Q: What surface does this minibinder cover on its target, a DUF1902 domain-containing protein from Nocardia?

The target's sequence: MDDIDRHVQLSAIRVQWSAPDRTFVASTDQYPGITYQDESSLAAMSGLVETIHHRIDAGGTGAA

The 90-residue starting binder: SSMIQQLIKIAEEIHKTVAKKFPGLSKRETDETAIQIFQLQVKLAYKFKEKKDLSFEEKAKIIQDTIKKKFDVDLSDKLTEKLLKTILNN

The predicted pose of the binder on its target:
């Protein structure tokens, strides 16, 4: 949806290799505390985007 | 369907391009190179949203030339233009 496109800047996502985990770790300063890991750098990035999207949707549901 | 989903599909094609160009790279090295290329293209395309004095063709060529210089990768016109259109039209 257009709202997730406005909230996530792909150029601001960091994708870094983690030697201990043998995975790429995606993160962004826009949403500190949310990360996503995958052996594929693209999957780490897309998984981060989806996680942020789900957190935004979930955070809007049931919060008082 | 979203702009980000369209861009991620383009990133998959970049990964294929890097793997074909550098078959001797490890899986990790291929993945890291591909994501760096993708993010640089995105960064340049966003900068070009405000550049009315450059034609679409000039923007695409600058992106291709930048990627060729930094990574020694020849991005196709089609792939470069698709990414640029996706960002400029959103």
């Amino acid at each position: 949806m257009d709202d997730i496109d406005r909230h996530v800047q792909l150029s601001a996502i960091r994708v870094q290799w983690s030697a201990p985990d043998r995975t790429f770790v995606a993160s962004t300063d826009q949403y500190p505390g949310i990360t996503y890991q995958d052996e594929s750098s693209l999957a780490a990035m897309s998984g981060l985007v989806e996680t942020i999207h789900h957190r935004i949707d979930a955070g809007g549901t049931g919060a008082a | 369907s979203s702009m980000i989903q369209q861009l991620i599909k383009i990133a998959e094609e970049i990964h294929k391009t890097v793997a074909k160009k550098f078959p001797g790279l490890s899986k990790r090295e291929t993945d890291e190179t591909a994501i760096q290329i993708f993010q640089l293209q995105v960064k340049l395309a966003y900068k070009f949203k405000e550049k009315k004095d450059l034609s679409f063709e000039e923007k695409a060529k600058i992106i291709q030339d930048t990627i060729k210089k930094k990574f020694d990768v020849d991005l196709s016109d089609k792939l470069t233009e698709k990414l640029l259109k996706t960002i400029l039209n959103n």

A: It covers a largely hydrophobic patch formed by the target's helical residues L10, L42, M45 and V49 and strand residues V15, W17 and F24, with polar groups such as S41 alongside. The binder lays its first two helices across it. The structures are computed, and every change in binding is a prediction rather than a measurement. Each round edits the parent sequence, meaning the best design so far.

Q: What happens with R28Y and F38V, both in the binder's second helix?

A: Computed binding goes down sharply, and no reliable bound arrangement emerges. In the parent sequence, R28 rests against the target's W17 and F24, while F38 covers its L10 and M45. Valine probably leaves part of that hydrophobic space empty, but either edit could be responsible.

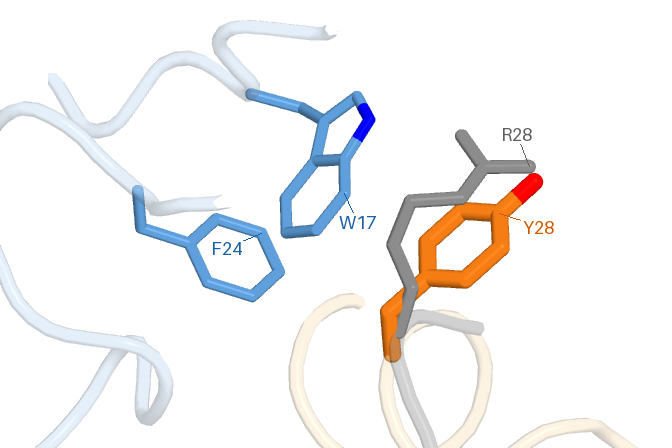
R28Y beside target residues W17 and F24, with the old side chain gray, the new one orange and the target's residues blue. In every panel, a dashed line is a polar contact in that particular model; some don't hold up in repeat predictions, and the text doesn't count them.

Q: How about K27Y with D31T, on the same helix?

A: The pair is strongly disfavored by the calculation, leaving the binder's placement uncertain. K27 only grazes the target's E39, whereas D31 lies against the target's F24 and hydrogen-bonds with its S41. Threonine, which branches close to the backbone, may fit that polar site poorly, although its effect cannot be separated from the tyrosine's.

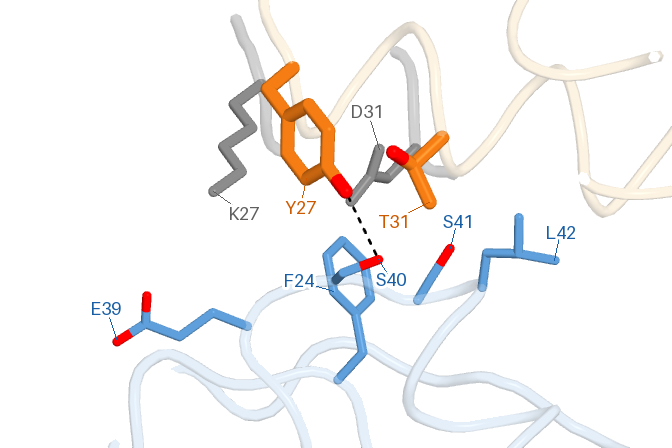
D31T and K27Y with the target's F24, E39, S40, S41 and L42.

Q: What does I35V do alone?

A: It is predicted to be harmful. In the second helix, I35 sits among the target's V15, S41 and M45. Valine, one carbon smaller, trades M45 for the target's L42. The first helix also loses its backbone hydrogen bonds to the target's D5 and the contact from E12 to that same L42, suggesting that the binder settles differently.

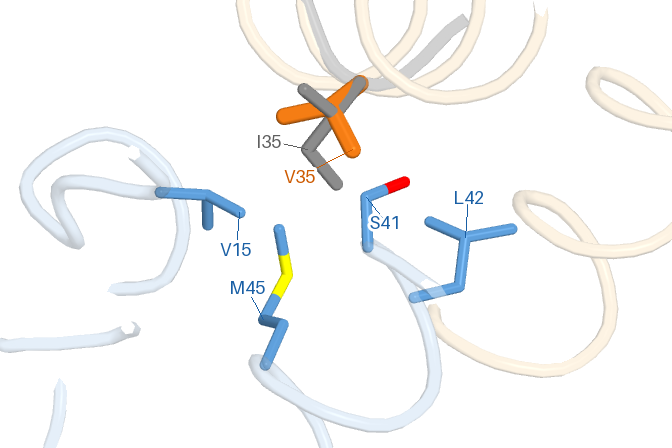
I35V among the target's V15, S41, L42 and M45.

Q: And D31N?

A: Computed binding goes up greatly, and D31N joins the parent sequence. Asparagine keeps aspartate's contacts with the target's F24 and S41, adds a hydrogen bond to S41 and reaches neighboring S40. The likely reason is that an amide has nearly the same shape as a carboxylate but can donate hydrogen bonds as well as accept them. The gain comes despite losing the backbone bonds to the target's D5 and the contact between binder R28 and target F24.

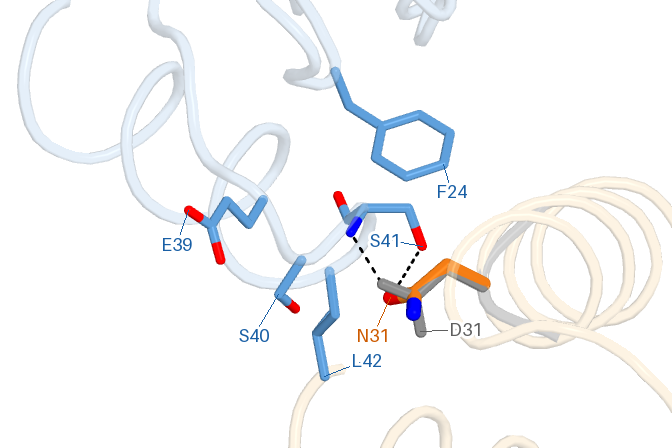
D31N with the target's F24, S40 and S41.

Q: On that new parent sequence, what comes of R28E and Q39N?

A: Together they are predicted to be very harmful, and the binder has no dependable position. R28E reverses the charge beside the target's W17. Farther along the second helix, Q39 hydrogen-bonds to the target's backbone at L10 and I13, which the shorter asparagine may fail to reach. This round cannot divide the blame.

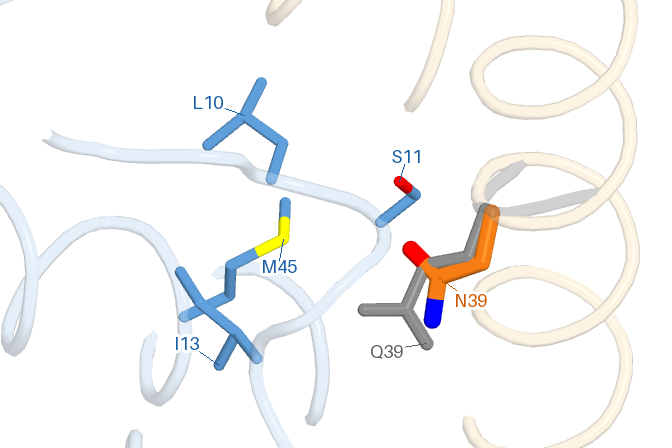
Q39N, laid onto the earlier design's pose, near the target's L10, S11, I13 and M45.

Q: What about L7F in the first helix with E32A in the second?

A: Computed binding falls a long way. Phenylalanine touches the target's L10 just as leucine does, but alanine hardly reaches the target's F24, against which glutamate rests. Binder I4 also loses target D5, and binder N31 loses target S40. Uncovering the aromatic ring may be costly, and the bulkier residue at position 7 could contribute too.

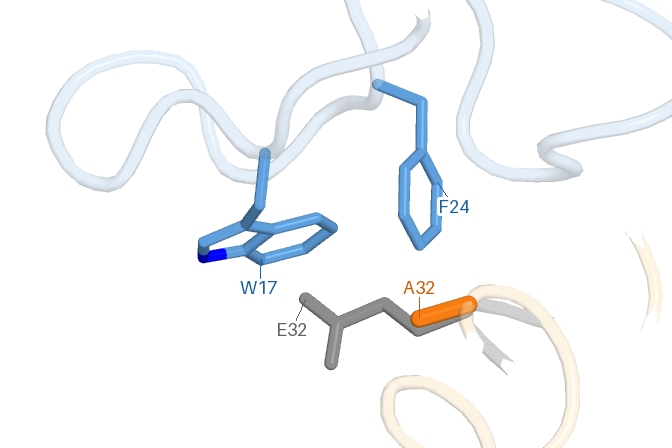
E32A beside the target's W17 and F24.

Q: How does I35V fare with N31 present?

A: It is disfavored again. Valine makes the same exchange of the target's M45 for L42, while the binder's I8 and E12 come away from L42 and its N31 from the target's S40. Isoleucine's extra carbon seems useful in both backgrounds.

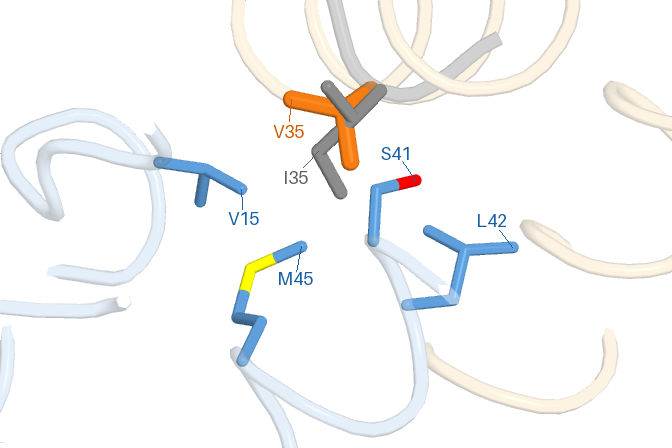
I35V with the target's V15, S41, L42 and M45.

Q: What follows from S1R and E32S?

A: Computed binding goes down. At the binder's tip, S1 brushes the target's D5, and arginine finds no lasting partner despite its opposite charge. Serine at position 32 still meets the target's F24, so the contacts do not clearly explain the decline.

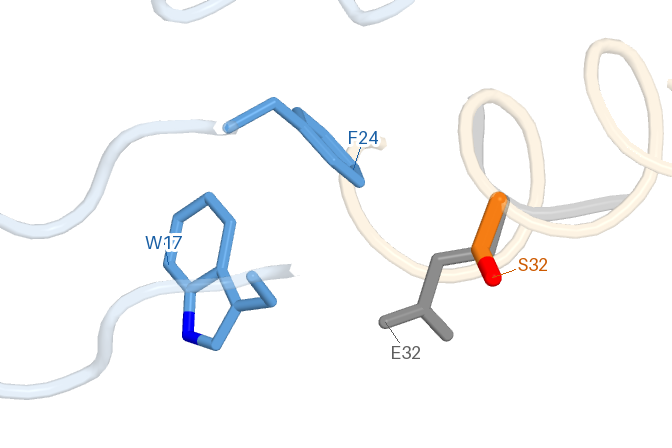
E32S near the target's W17 and F24.

Q: And E32R by itself?

A: The calculation disfavors it. Arginine keeps the contact with the target's F24, but binder N31 loses target S40. Touching the ring is apparently not enough, and glutamate's charge or shape may suit this site better. E32 stays.

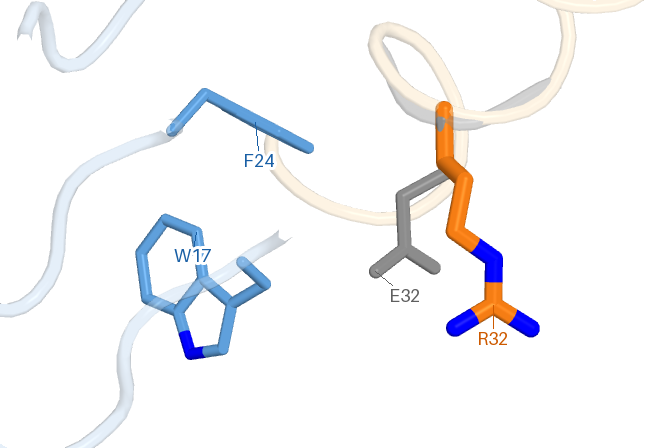
E32R next to the target's W17 and F24.

Q: What is the effect of N31R?

A: It is predicted to be highly harmful, with no trustworthy model of the complex. Asparagine fits against the target's F24, S40 and S41, hydrogen-bonding to S41. Arginine can donate hydrogen bonds too, but is probably too long for that close arrangement.

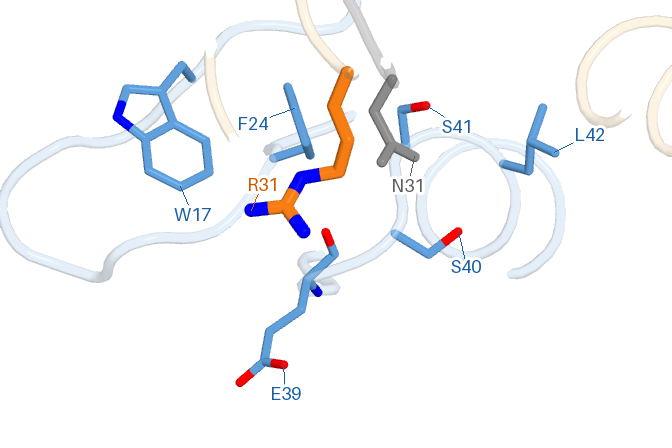
N31R with the target's W17, F24, S40 and S41.

Q: Suppose R28K is combined with I35V?

A: Computed binding drops steeply. Lysine touches the target's F24 as well as W17, and binder Q39 gains target M45. However, valine again gives up M45, binder I8 and E12 lose target L42, and binder V42 loses target S11. I35V alone does less damage, so lysine seems to add a cost that its own contacts do not explain.

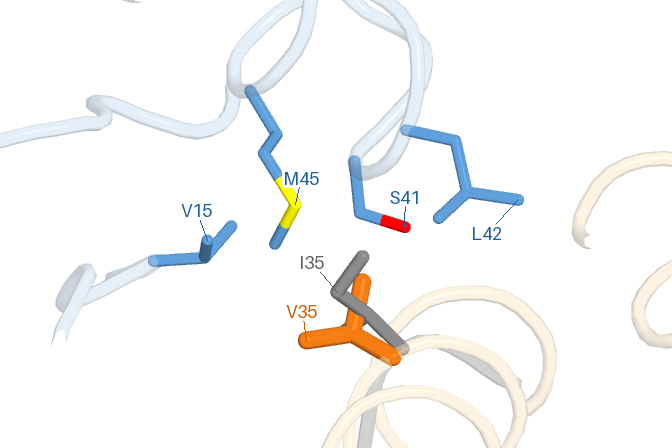
I35V beside the target's V15, S41, L42 and M45.

Q: How do the binder edits A11S and V42I turn out?

A: They are disfavored by the calculation. In the first helix, serine keeps alanine's contact with the target's L42. In the second, isoleucine keeps valine's contact with the target's S11 and adds its L10. Binder Q39 gains target M45, while binder N31 loses target S40. A hydroxyl beside leucine may be unwelcome, or isoleucine may crowd its site, but neither edit is isolated.

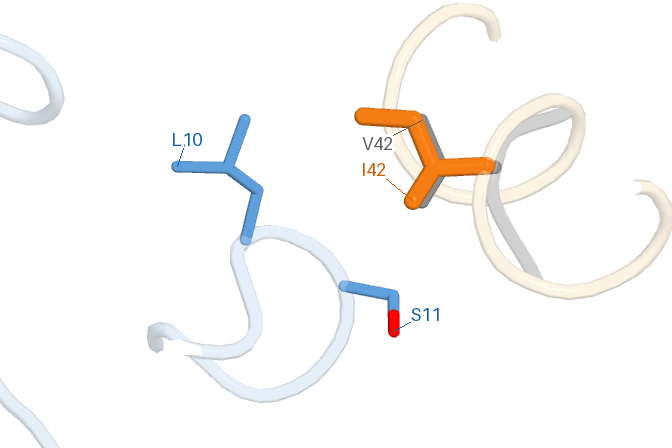
V42I with the target's L10 and S11.

Q: What about E12L with Q39N?

A: Computed binding goes far down, and the binder's placement becomes unclear. E12, in the first helix, leans on the target's L42, where leucine would seem chemically reasonable. Suspicion therefore falls on shortening Q39, which bonds to the target's backbone, though the paired edit leaves that unproven.

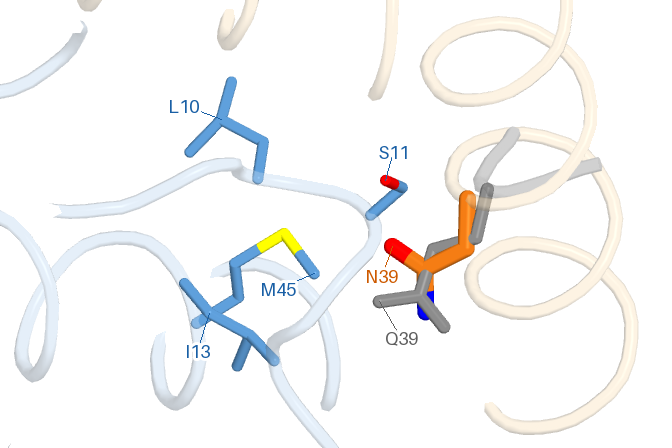
Q39N near the target's L10, S11, I13 and M45.

Q: What does M3L do, early in the first helix?

A: It is predicted to be harmful. Methionine lies against the target's D5, whereas leucine holds no consistent contact. A longer, unbranched side chain may reach this edge of the interface more easily.

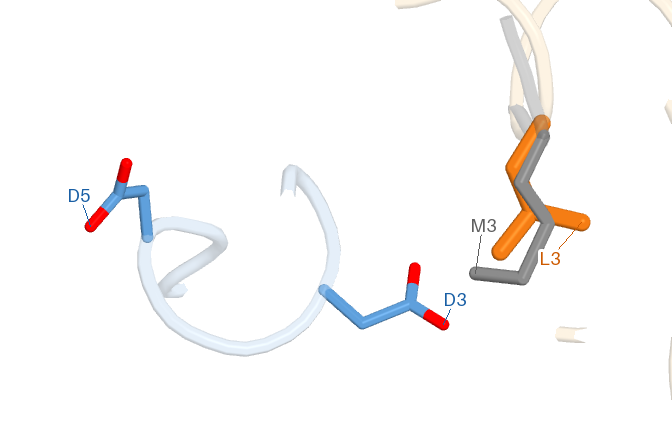
M3L with the target's D3 and D5.

Q: And Q39A together with V42A?

A: The calculation heavily disfavors them and yields no convincing complex. Both original side chains touch the target's S11, and Q39 also bonds to its backbone at L10 and I13. Alanine has no side-chain group for such bonds, and the two truncations together probably strip this part of the helix of its grip.

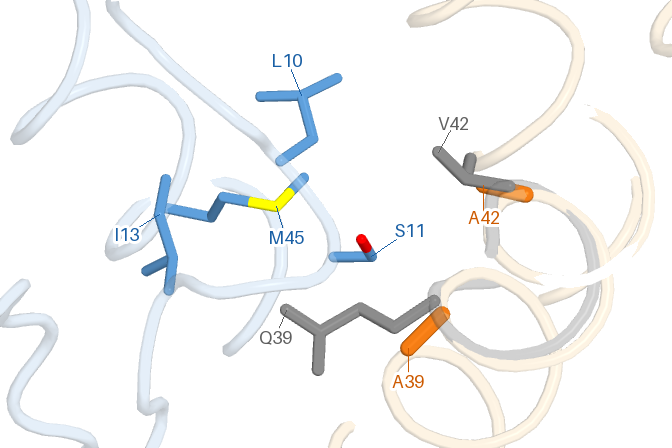
Q39A and V42A, laid onto the earlier design's pose, with the target's L10, S11, I13 and M45.

Q: How does I8T fare, in the first helix?

A: Computed binding goes down by a large margin. Isoleucine spans the target's L42 and S46, while threonine only skims S46. Binder I4 also loses target D5, and binder N31 loses target S40. A smaller, more polar side chain is probably poor cover for the target's leucine.

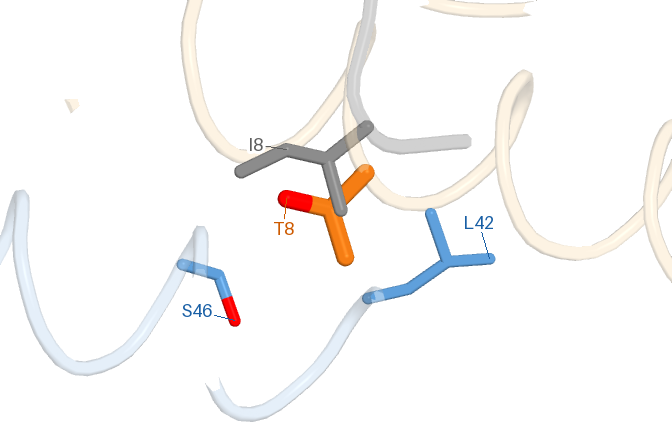
I8T beside the target's L42 and S46.

Q: What happens with A11G and V42Q?

A: The pair is predicted to be helpful, and both edits enter the parent sequence. Glycine nearly gives up alanine's contact with the target's L42, while glutamine keeps valine's contact with the target's S11. Binder I35 and F38 now reach target L42, and binder Q39 reaches target M45. Removing a methyl group may let the second helix settle closer, and glutamine may suit its polar neighbor, but neither edit can take the credit alone.

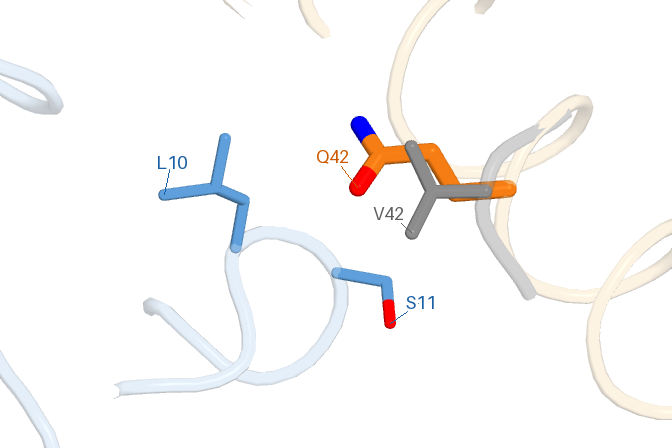
V42Q with the target's L10 and S11.

Q: What does Q39N do on its own?

A: It is strongly disfavored, and the binder no longer docks with any certainty. Glutamine bonds to the target's backbone at L10 and I13 and touches its S11 and M45. Asparagine offers the same amide on a side chain one carbon shorter, so reach is the likely problem. That could also account for the earlier rounds containing Q39N.

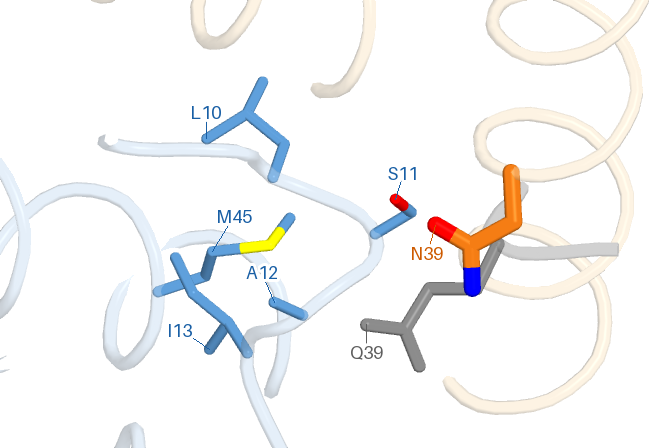
Q39N with the target's L10, S11, A12, I13 and M45.

Q: Which design comes out best overall?

A: The one carrying A11G, D31N and V42Q. Its computed binding is far above that of the start, and its interface is predicted with confidence.

Its sequence: SSMIQQLIKIGEEIHKTVAKKFPGLSKRETNETAIQIFQLQQKLAYKFKEKKDLSFEEKAKIIQDTIKKKFDVDLSDKLTEKLLKTILNN

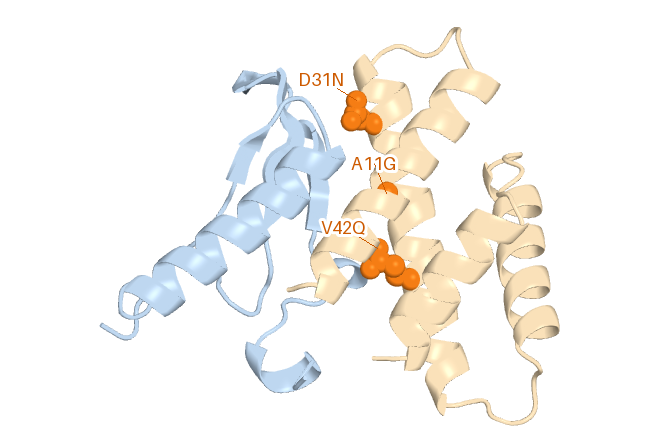
The whole final complex, with the target pale blue, the binder pale orange and the side chains that differ from the start as orange spheres.

Q: What does this target want from a binder?

A: The predictions favor a hydrophobic center flanked by two amides of particular lengths. Binder N31 bonds to the target's S41, and binder Q39 reaches the target's backbone at L10 and I13. Between them, the binder's I35 and F38, joined by I4, L7 and I8, cover the target's L10, V15, L42, M45 and V49.

Around the edges, the predictions favor keeping the binder's M3, E32 and probably R28, and adopting G11 and Q42 as a pair. They argue against shortening Q39, putting a long arginine at 31, trimming I35, making I8 small and polar, or reversing the charge at 32. Added contacts alone are a poor guide, since several designs gain some while their computed binding goes down.